Researcher: The target is an ACT domain-containing protein from Acuticoccus sediminis.

Target sequence: MNIIRFLSQDPTDDVMKVLGCLRRMNFALHDLTVTPGGGGRFRVRLEYEPDGILSADTFVARVATFHGIESVAASVVGSEEATLVAAPACGMAATARGAARGG

Starting minibinder: EEEEEEDEEEEDEEEEEIEIEVEEGAVTAKIRIRGNAVVTIKVSKVNGELIIKVKAKRPVKKKLLKIAQKKVYRLFSRIKSL

Here is the predicted structure of the unmutated complex.
């Protein structure tokens, strides 16, 4: 069982996008909570179950690229380690790890 | 006409019933299969701020997830009109 948390300024739109992503990846929804987070932001917590074909990491990374979604944190039920996922440069940051110098 | 394409399939045993309950500052939708509420969606406003809760008694995926997603959007639109 996996958990993703994030902040959103437009939770209706962001929830629609996230649930659509779950559906396209054939993941299962177990729980969704949206509550006020202050400062015009809402805290979103989604509990889901990956299908075993696509990884939860792929889903989390995709959510982190959504415009307006902030402070993405991922965890697994029974794991204390919450992984904070920054919004990376879309599609490039993961491949640029080995090019430390050069410009 | 925005009725979507036929999205019920050979799932003849699955009859989704949708019950909507309107409360002071909240709208709740329950999706029932064979009389059992398998998904509860509640959208409410507290001090002008939105709260959404979706609870599932079983994994929600594929068709059921599409229905739940659609209901979250509709309930939110309804609560915003209040």
């Amino acid at each position: 069982m996996n958990i993703i948390r994030f902040l959103s300024q437009d939770p209706t739109d962001d929830v629609m996008k996230v649930l659509g992503c779950l559906r396209r990846m054939n993941f299962a929804l177990h729980d969704l909570t949206v509550t006020p987070g202050g400062g015009g932001r809402f805290r979103v917590r989604l509990e889901y179950e990956p299908d075993g074909i696509l990884s939860a990491d792929t889903f989390v990374a995709r959510v982190a690229t959504f415009h307006g979604i902030e402070s993405v944190a991922a965890s697994v039920v029974g794991s204390e380690e919450a992984t904070l996922v920054a919004a990376p440069a879309c599609g490039m940051a993961a491949t640029a790890r080995g090019a430390a110098r050069g410009g | 006409e925005e009725e979507e394409e036929e999205d019920e399939e050979e799932e003849d045993e699955e009859e989704e019933e949708i019950e909507i309950e309107v409360e002071e500052g909240a709208v709740t939708a329950k999706i029932r299969i064979r009389g059992n509420a398998v998904v509860t969606i509640k959208v409410s406003k507290v001090n002008g701020e939105l709260i959404i809760k979706v609870k599932a008694k079983r994994p929600v995926k594929k068709k059921l997830l599409k229905i739940a997603q659609k209901k979250v959007y509709r309930l939110f639109s309804r609560i915003k009109s209040l």

Modeller: All structures and outcomes here are computed, not measured by experiment.

Researcher: Say whether V60L+V72I in the binder raises binding.

Modeller: It doesn't; predicted binding is flat. Leu60, in a loop, keeps valine's backbone hydrogen bond and packing with the target's Leu29. Ile72, in helix 2, still rests on the target's Met16. Slightly larger hydrophobic side chains seem to do the same jobs.

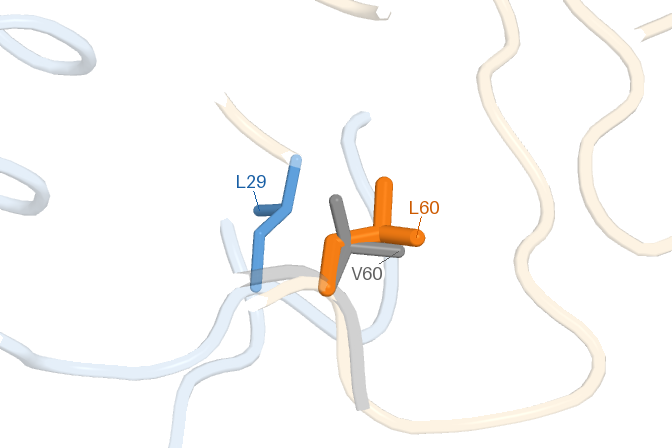
V60L beside the target's Leu29, with the old side chain gray, the new one orange and target residues blue. In every panel, a dashed line is a polar contact in that particular model; some don't hold up in repeat predictions, and the text doesn't count them.

Researcher: Is binding worse or better with I52R+K62E?

Modeller: Far worse, by prediction, with no reliable placement of the binder. Ile52, in strand 4, packed against the target's Val34 and paired with its backbone, while loop residue Lys62 only grazed the target. A charged arginine probably suits that hydrophobic spot poorly, though the mutations aren't separated.

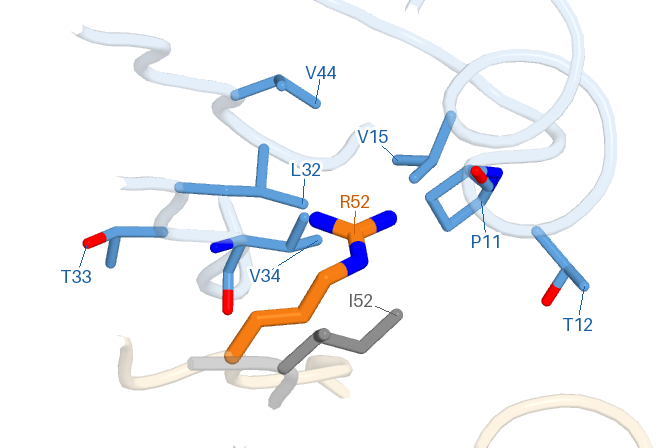
I52R laid onto the earlier design's pose, near the target's Val15, Leu32 and Val34.

Researcher: Would the binder bind better or worse after E2R+F76M?

Modeller: Better, according to the prediction, so this becomes the working design. Phe76, in helix 2, lay against the target's Thr12; flexible Met76 also reaches the target's Met16, although the binder's Val72 loses that contact. Loop position 2 has no lasting contact before or after. The methionine offers the more visible explanation, but either mutation could contribute.

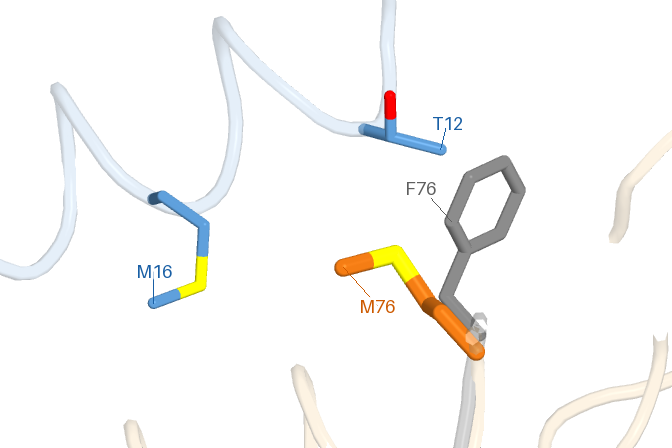
F76M with the target's Thr12 and Met16.

Researcher: Does P59T+K61H tend to improve or spoil binding?

Modeller: It is predicted to spoil it badly. In the binder's loop, Pro59 packed on the target's His30 and Lys61 on its Ala28. Neither replacement holds a steady contact. Losing proline's rigidity or lysine's long side chain may unseat the loop.

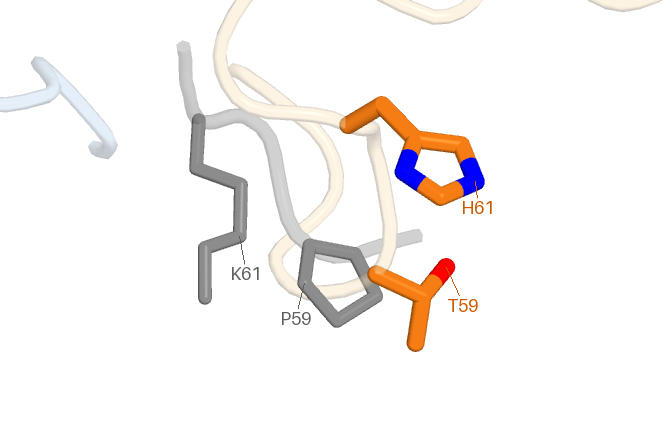
P59T+K61H, with the old binder laid onto the new pose and no target residue near enough to draw.

Researcher: Does V60L+K62R favour binding or disfavour it?

Modeller: Neither, the prediction suggests. Leu60 again preserves the contacts with the target's Leu29. Lys62 skimmed the target's Arg23 and Asn26, and Arg62 skims just Asn26, so both charge and packing stay much the same.

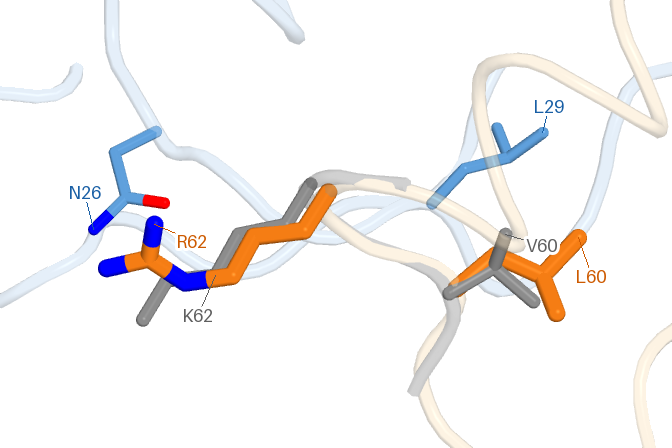
V60L+K62R with the target's Asn26 and Leu29.

Researcher: Should I prioritize I52M+K53E+L65I when choosing binders to make?

Modeller: No particular reason; expected binding is unchanged. Met52 keeps the strand pairing and adds the target's Val15. Ile65, in helix 2, adds the target's Leu19 to Leu22, Arg23 and Leu29. However, Glu53 puts a negative charge near the target's Asp31, and the binder's Met76 slips off the target's Met16. Gains and losses may cancel.

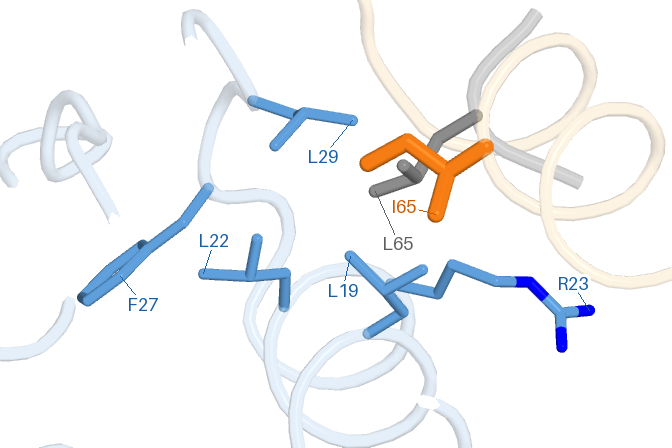
L65I among the target's Leu19, Leu22, Arg23 and Leu29.

Researcher: Say whether P59M+V60I raises binding.

Modeller: It doesn't; computed binding stays level. Met59 keeps proline's contact with the target's His30 and extends to its Met1, Ala28 and Glu49, while Ile60 holds the target's Leu29 as valine did. Proline is evidently replaceable here, but the wider contact brings no visible gain.

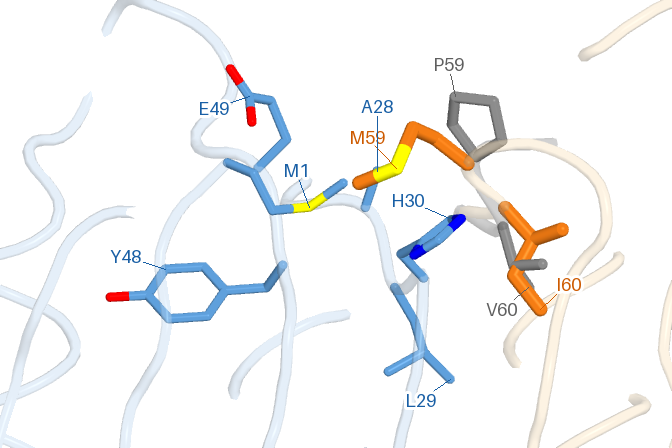
P59M+V60I near the target's Met1, Ala28, Leu29, His30 and Glu49.

Researcher: Is binding worse or better with L50M+I52L+V60F?

Modeller: Predicted to be better, and this variant becomes the working design. In strand 4, Met50 keeps leucine's contacts with the target's Pro11 and Phe42, and Leu52 packs on the target's Leu32 as well as Val34. Phe60 stays on the target's Leu29.

The binder's Ala56 trades packing on the target's His30 for another hydrogen bond, and Pro59 gains the target's Met1 and Glu49, while Leu65 and Met76 give up some packing. The strand and loop may fit more closely, but no single mutation can take the credit.

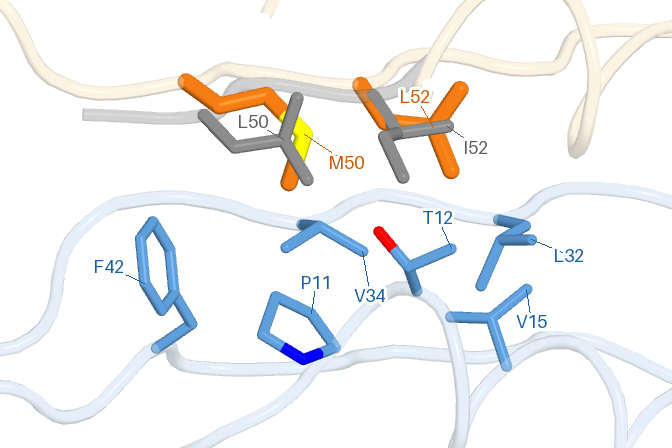
L50M+I52L near the target's Pro11, Leu32, Val34 and Phe42.

Researcher: Would the binder bind better or worse after L52F+P59Y?

Modeller: Much worse, apparently; the prediction finds no dependable binding position. Leu52 fitted against the target's Leu32 and Val34, and Pro59 against its Met1, His30 and Glu49. Methionine was tolerated at each position, so a rigid aromatic ring may be too bulky at one or both.

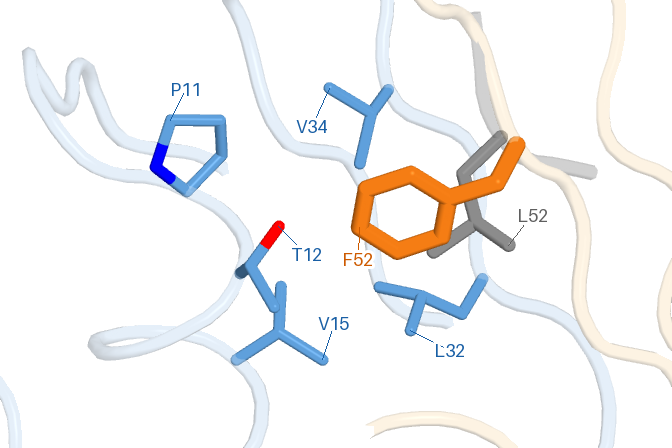
L52F near the target's Val15, Leu32 and Val34.

Researcher: Does F60I+L65V+K80L tend to improve or spoil binding?

Modeller: In the model it spoils it severely. Ile60 retains the target's Leu29, but the shorter Val65 loses it and touches Leu22 and Arg23. Position 80, in helix 2, goes from brushing the target's Thr12 to packing on its Phe42. Despite new contacts elsewhere, binder residues 50 to 52 all lose some packing. Valine may be too short, though this variant doesn't isolate it.

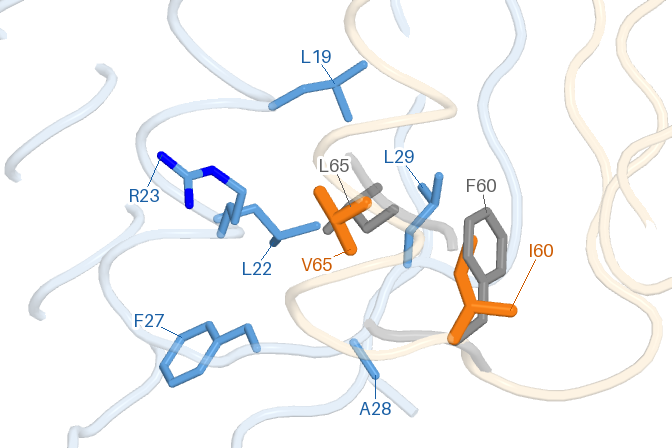
L65V+F60I near the target's Leu22, Arg23 and Leu29.

Researcher: Does E49L+F60Y+Q69I favour binding or disfavour it?

Modeller: It strongly disfavours predicted binding, leaving no trustworthy arrangement of the complex. Gln69, in helix 2, hydrogen-bonded to the target's Arg23 and the backbone of its Met16, and isoleucine's side chain can do neither. That is a plausible cause, but the variant also alters Glu49, in strand 4 against the target's Pro36, and adds a hydroxyl to the ring beside the target's Leu29.

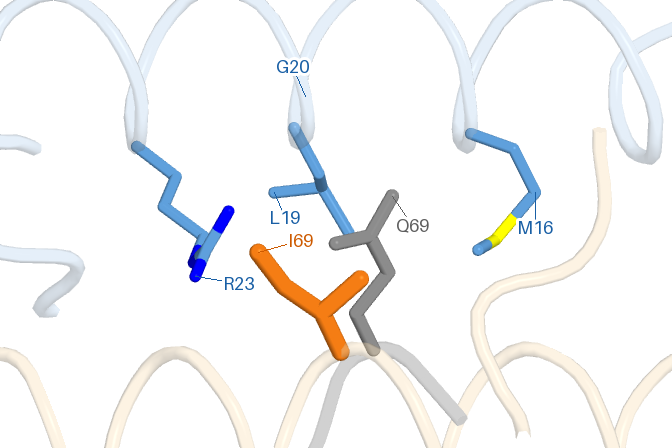
Q69I near the target's Met16, Leu19 and Arg23.

Researcher: Should I prioritize K62R+K71E?

Modeller: Yes; predicted binding rises, and it becomes the working design. The contacts don't explain why. Arg62 only grazes the target's Asn26, as lysine did, and position 71, in helix 2, stays out of steady contact. K62R also appeared in an earlier neutral variant, but that doesn't prove K71E responsible.

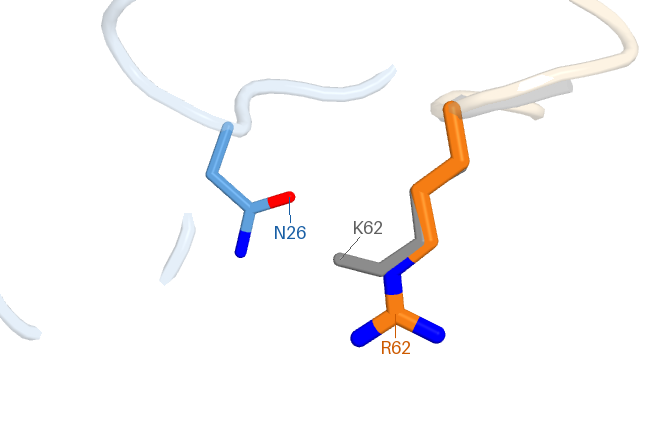
K62R beside the target's Asn26.

Researcher: Say whether F60L+K61P raises binding.

Modeller: It doesn't; it lowers predicted binding. Leu60 keeps its hold on the target's Leu29, but Pro61 loses lysine's packing along the target's Asn26, Phe27 and Ala28. The binder's Ala56 also drops a hydrogen bond, though Arg62 gains one. As with the histidine variant, losing Lys61's reach looks the likelier cause.

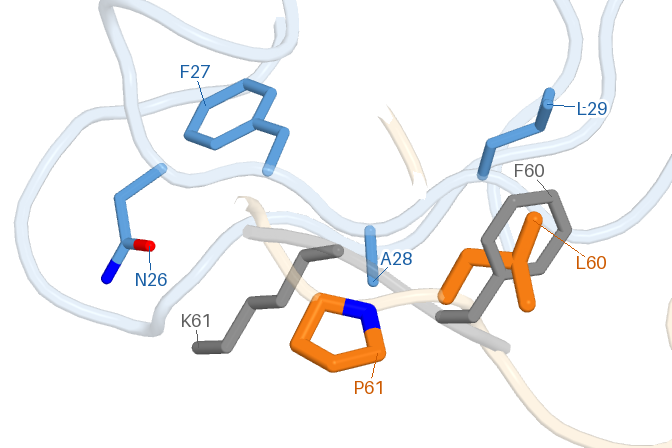
F60L+K61P with the target's Asn26, Phe27, Ala28 and Leu29.

Researcher: Is binding worse or better with K55R+F60L?

Modeller: Neither; the prediction is about the same. In strand 4, Arg55 forms a salt bridge with the target's Asp31, which Lys55 only brushed. Leu60 stays on the target's Leu29, but the binder's Ala56 loses a hydrogen bond and Pro59 some packing, perhaps offsetting the bridge.

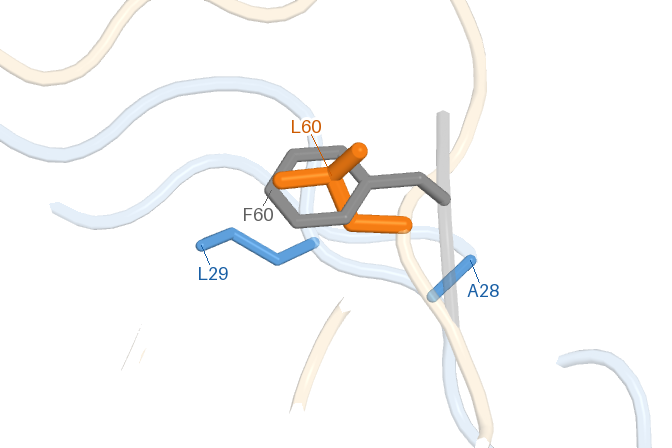
F60L beside the target's Ala28 and Leu29.

Researcher: Would the binder bind better or worse after F60L+K66E+S77M?

Modeller: Neither; it is expected to be similar. In helix 2, Glu66 turns a like-charge pairing with the target's Arg23 into a salt bridge, and Met77 just reaches the target's Thr12. Leu60 keeps its usual contacts. The binder's Met50 loses the target's Val34 and Phe42, and Ala56 a hydrogen bond, which may cancel any benefit from the matched charges.

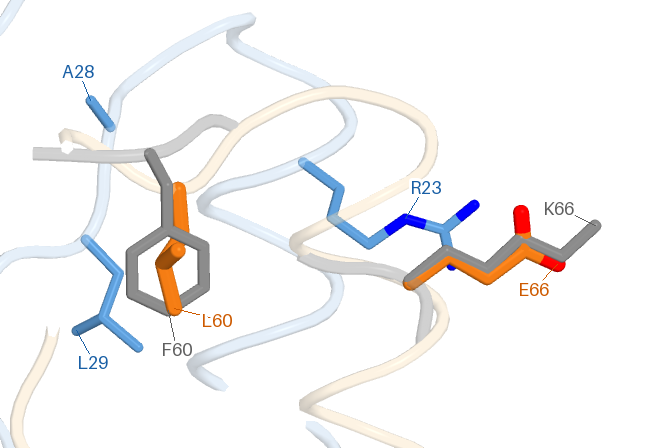
F60L+K66E with the target's Arg23, Ala28 and Leu29.

Researcher: Does L65I+K80L tend to improve or spoil binding?

Modeller: It tends to spoil it in the prediction. Ile65 touches the target's Arg23 and Leu29 as leucine did, but Leu80 cannot make the hydrogen bond that Lys80 has with the target's Thr12 in the working design. The binder's Met50 and Pro59 also lose packing. Which mutation matters more is unclear.

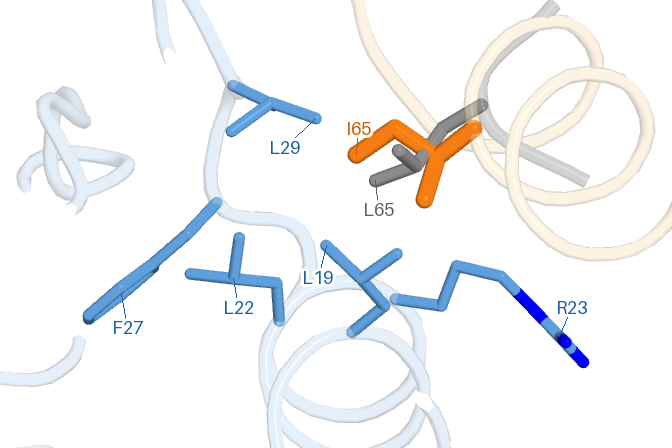
L65I near the target's Leu19, Arg23 and Leu29.

Researcher: Does V54R+A56S+P59T favour binding or disfavour it?

Modeller: It heavily disfavours modelled binding, and no convincing complex emerges. Val54 and Ala56, in strand 4, paired with the backbone of the target's Leu32 and His30, and Pro59 rested on His30. Arginine against the hydrophobic Leu32 could disrupt that pairing, but P59T was also in an earlier variant that fell sharply.

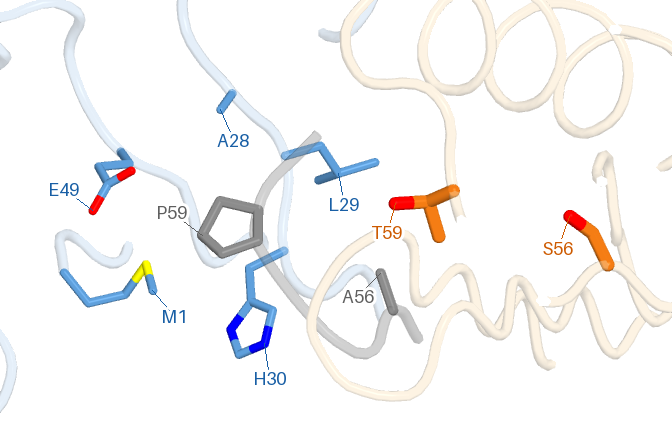
P59T+A56S laid onto the earlier design's pose, near the target's Met1, His30 and Glu49.

Researcher: Should I prioritize K53Q+K80L?

Modeller: No particular reason; predicted binding holds steady. Gln53, like lysine, makes only glancing contact with the target's strand. Leu80 again gives up the hydrogen bond to the target's Thr12, and the binder's Met50 loses the target's Val34. That bond therefore seems dispensable, and unlikely to explain the fall with L65I+K80L by itself.

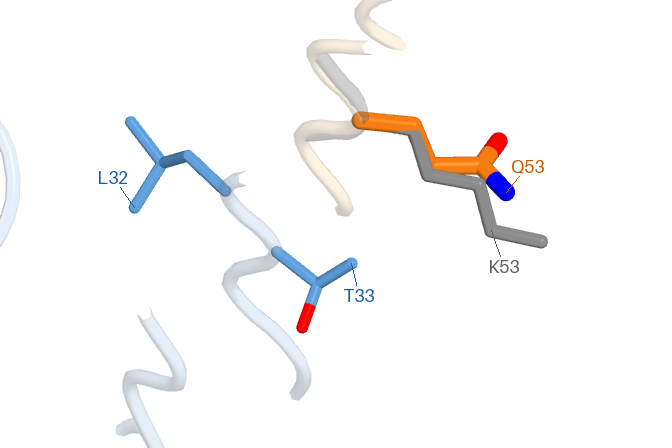
K53Q beside the target's Leu32 and Thr33.

Researcher: Which design comes out best overall?

Modeller: The working design carrying E2R+L50M+I52L+V60F+K62R+K71E+F76M, which is predicted to bind far better than the start.

Its sequence: EREEEEDEEEEDEEEEEIEIEVEEGAVTAKIRIRGNAVVTIKVSKVNGEMILKVKAKRPFKRKLLKIAQKEVYRLMSRIKSL

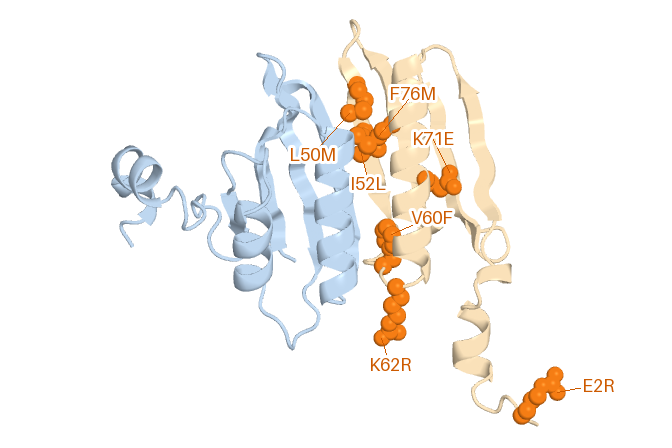
The whole final complex, with the target pale blue, the binder pale orange and side chains that differ from the start as orange spheres.

Researcher: What does this target want from a binder?

Modeller: The predictions favour backbone pairing from binder positions 52, 54, 56 and 60 to the target's Val34, Leu32, His30 and Leu29. Hydrophobic side chains accompany it: methionine at 50, leucine at 52 and valine at 54. Position 60 accepts several, with phenylalanine in the best design. Around it, they favour proline or methionine at 59 and lysine at 61.

On helix 2, they favour leucine at 65 against the target's Leu29, glutamine at 69 for hydrogen bonds to its Met16 and Arg23, and Val72, Tyr73 and Met76 over its Pro11, Thr12 and Met16.

They weigh against variants with arginine at 52 or 54, aromatic rings at 52 and 59, threonine at 59, valine at 65, or replacements for Lys61 or Gln69. Variants adding salt bridges at 55 or 66 show no net gain. Since mutations always came in groups, each preference is an inference.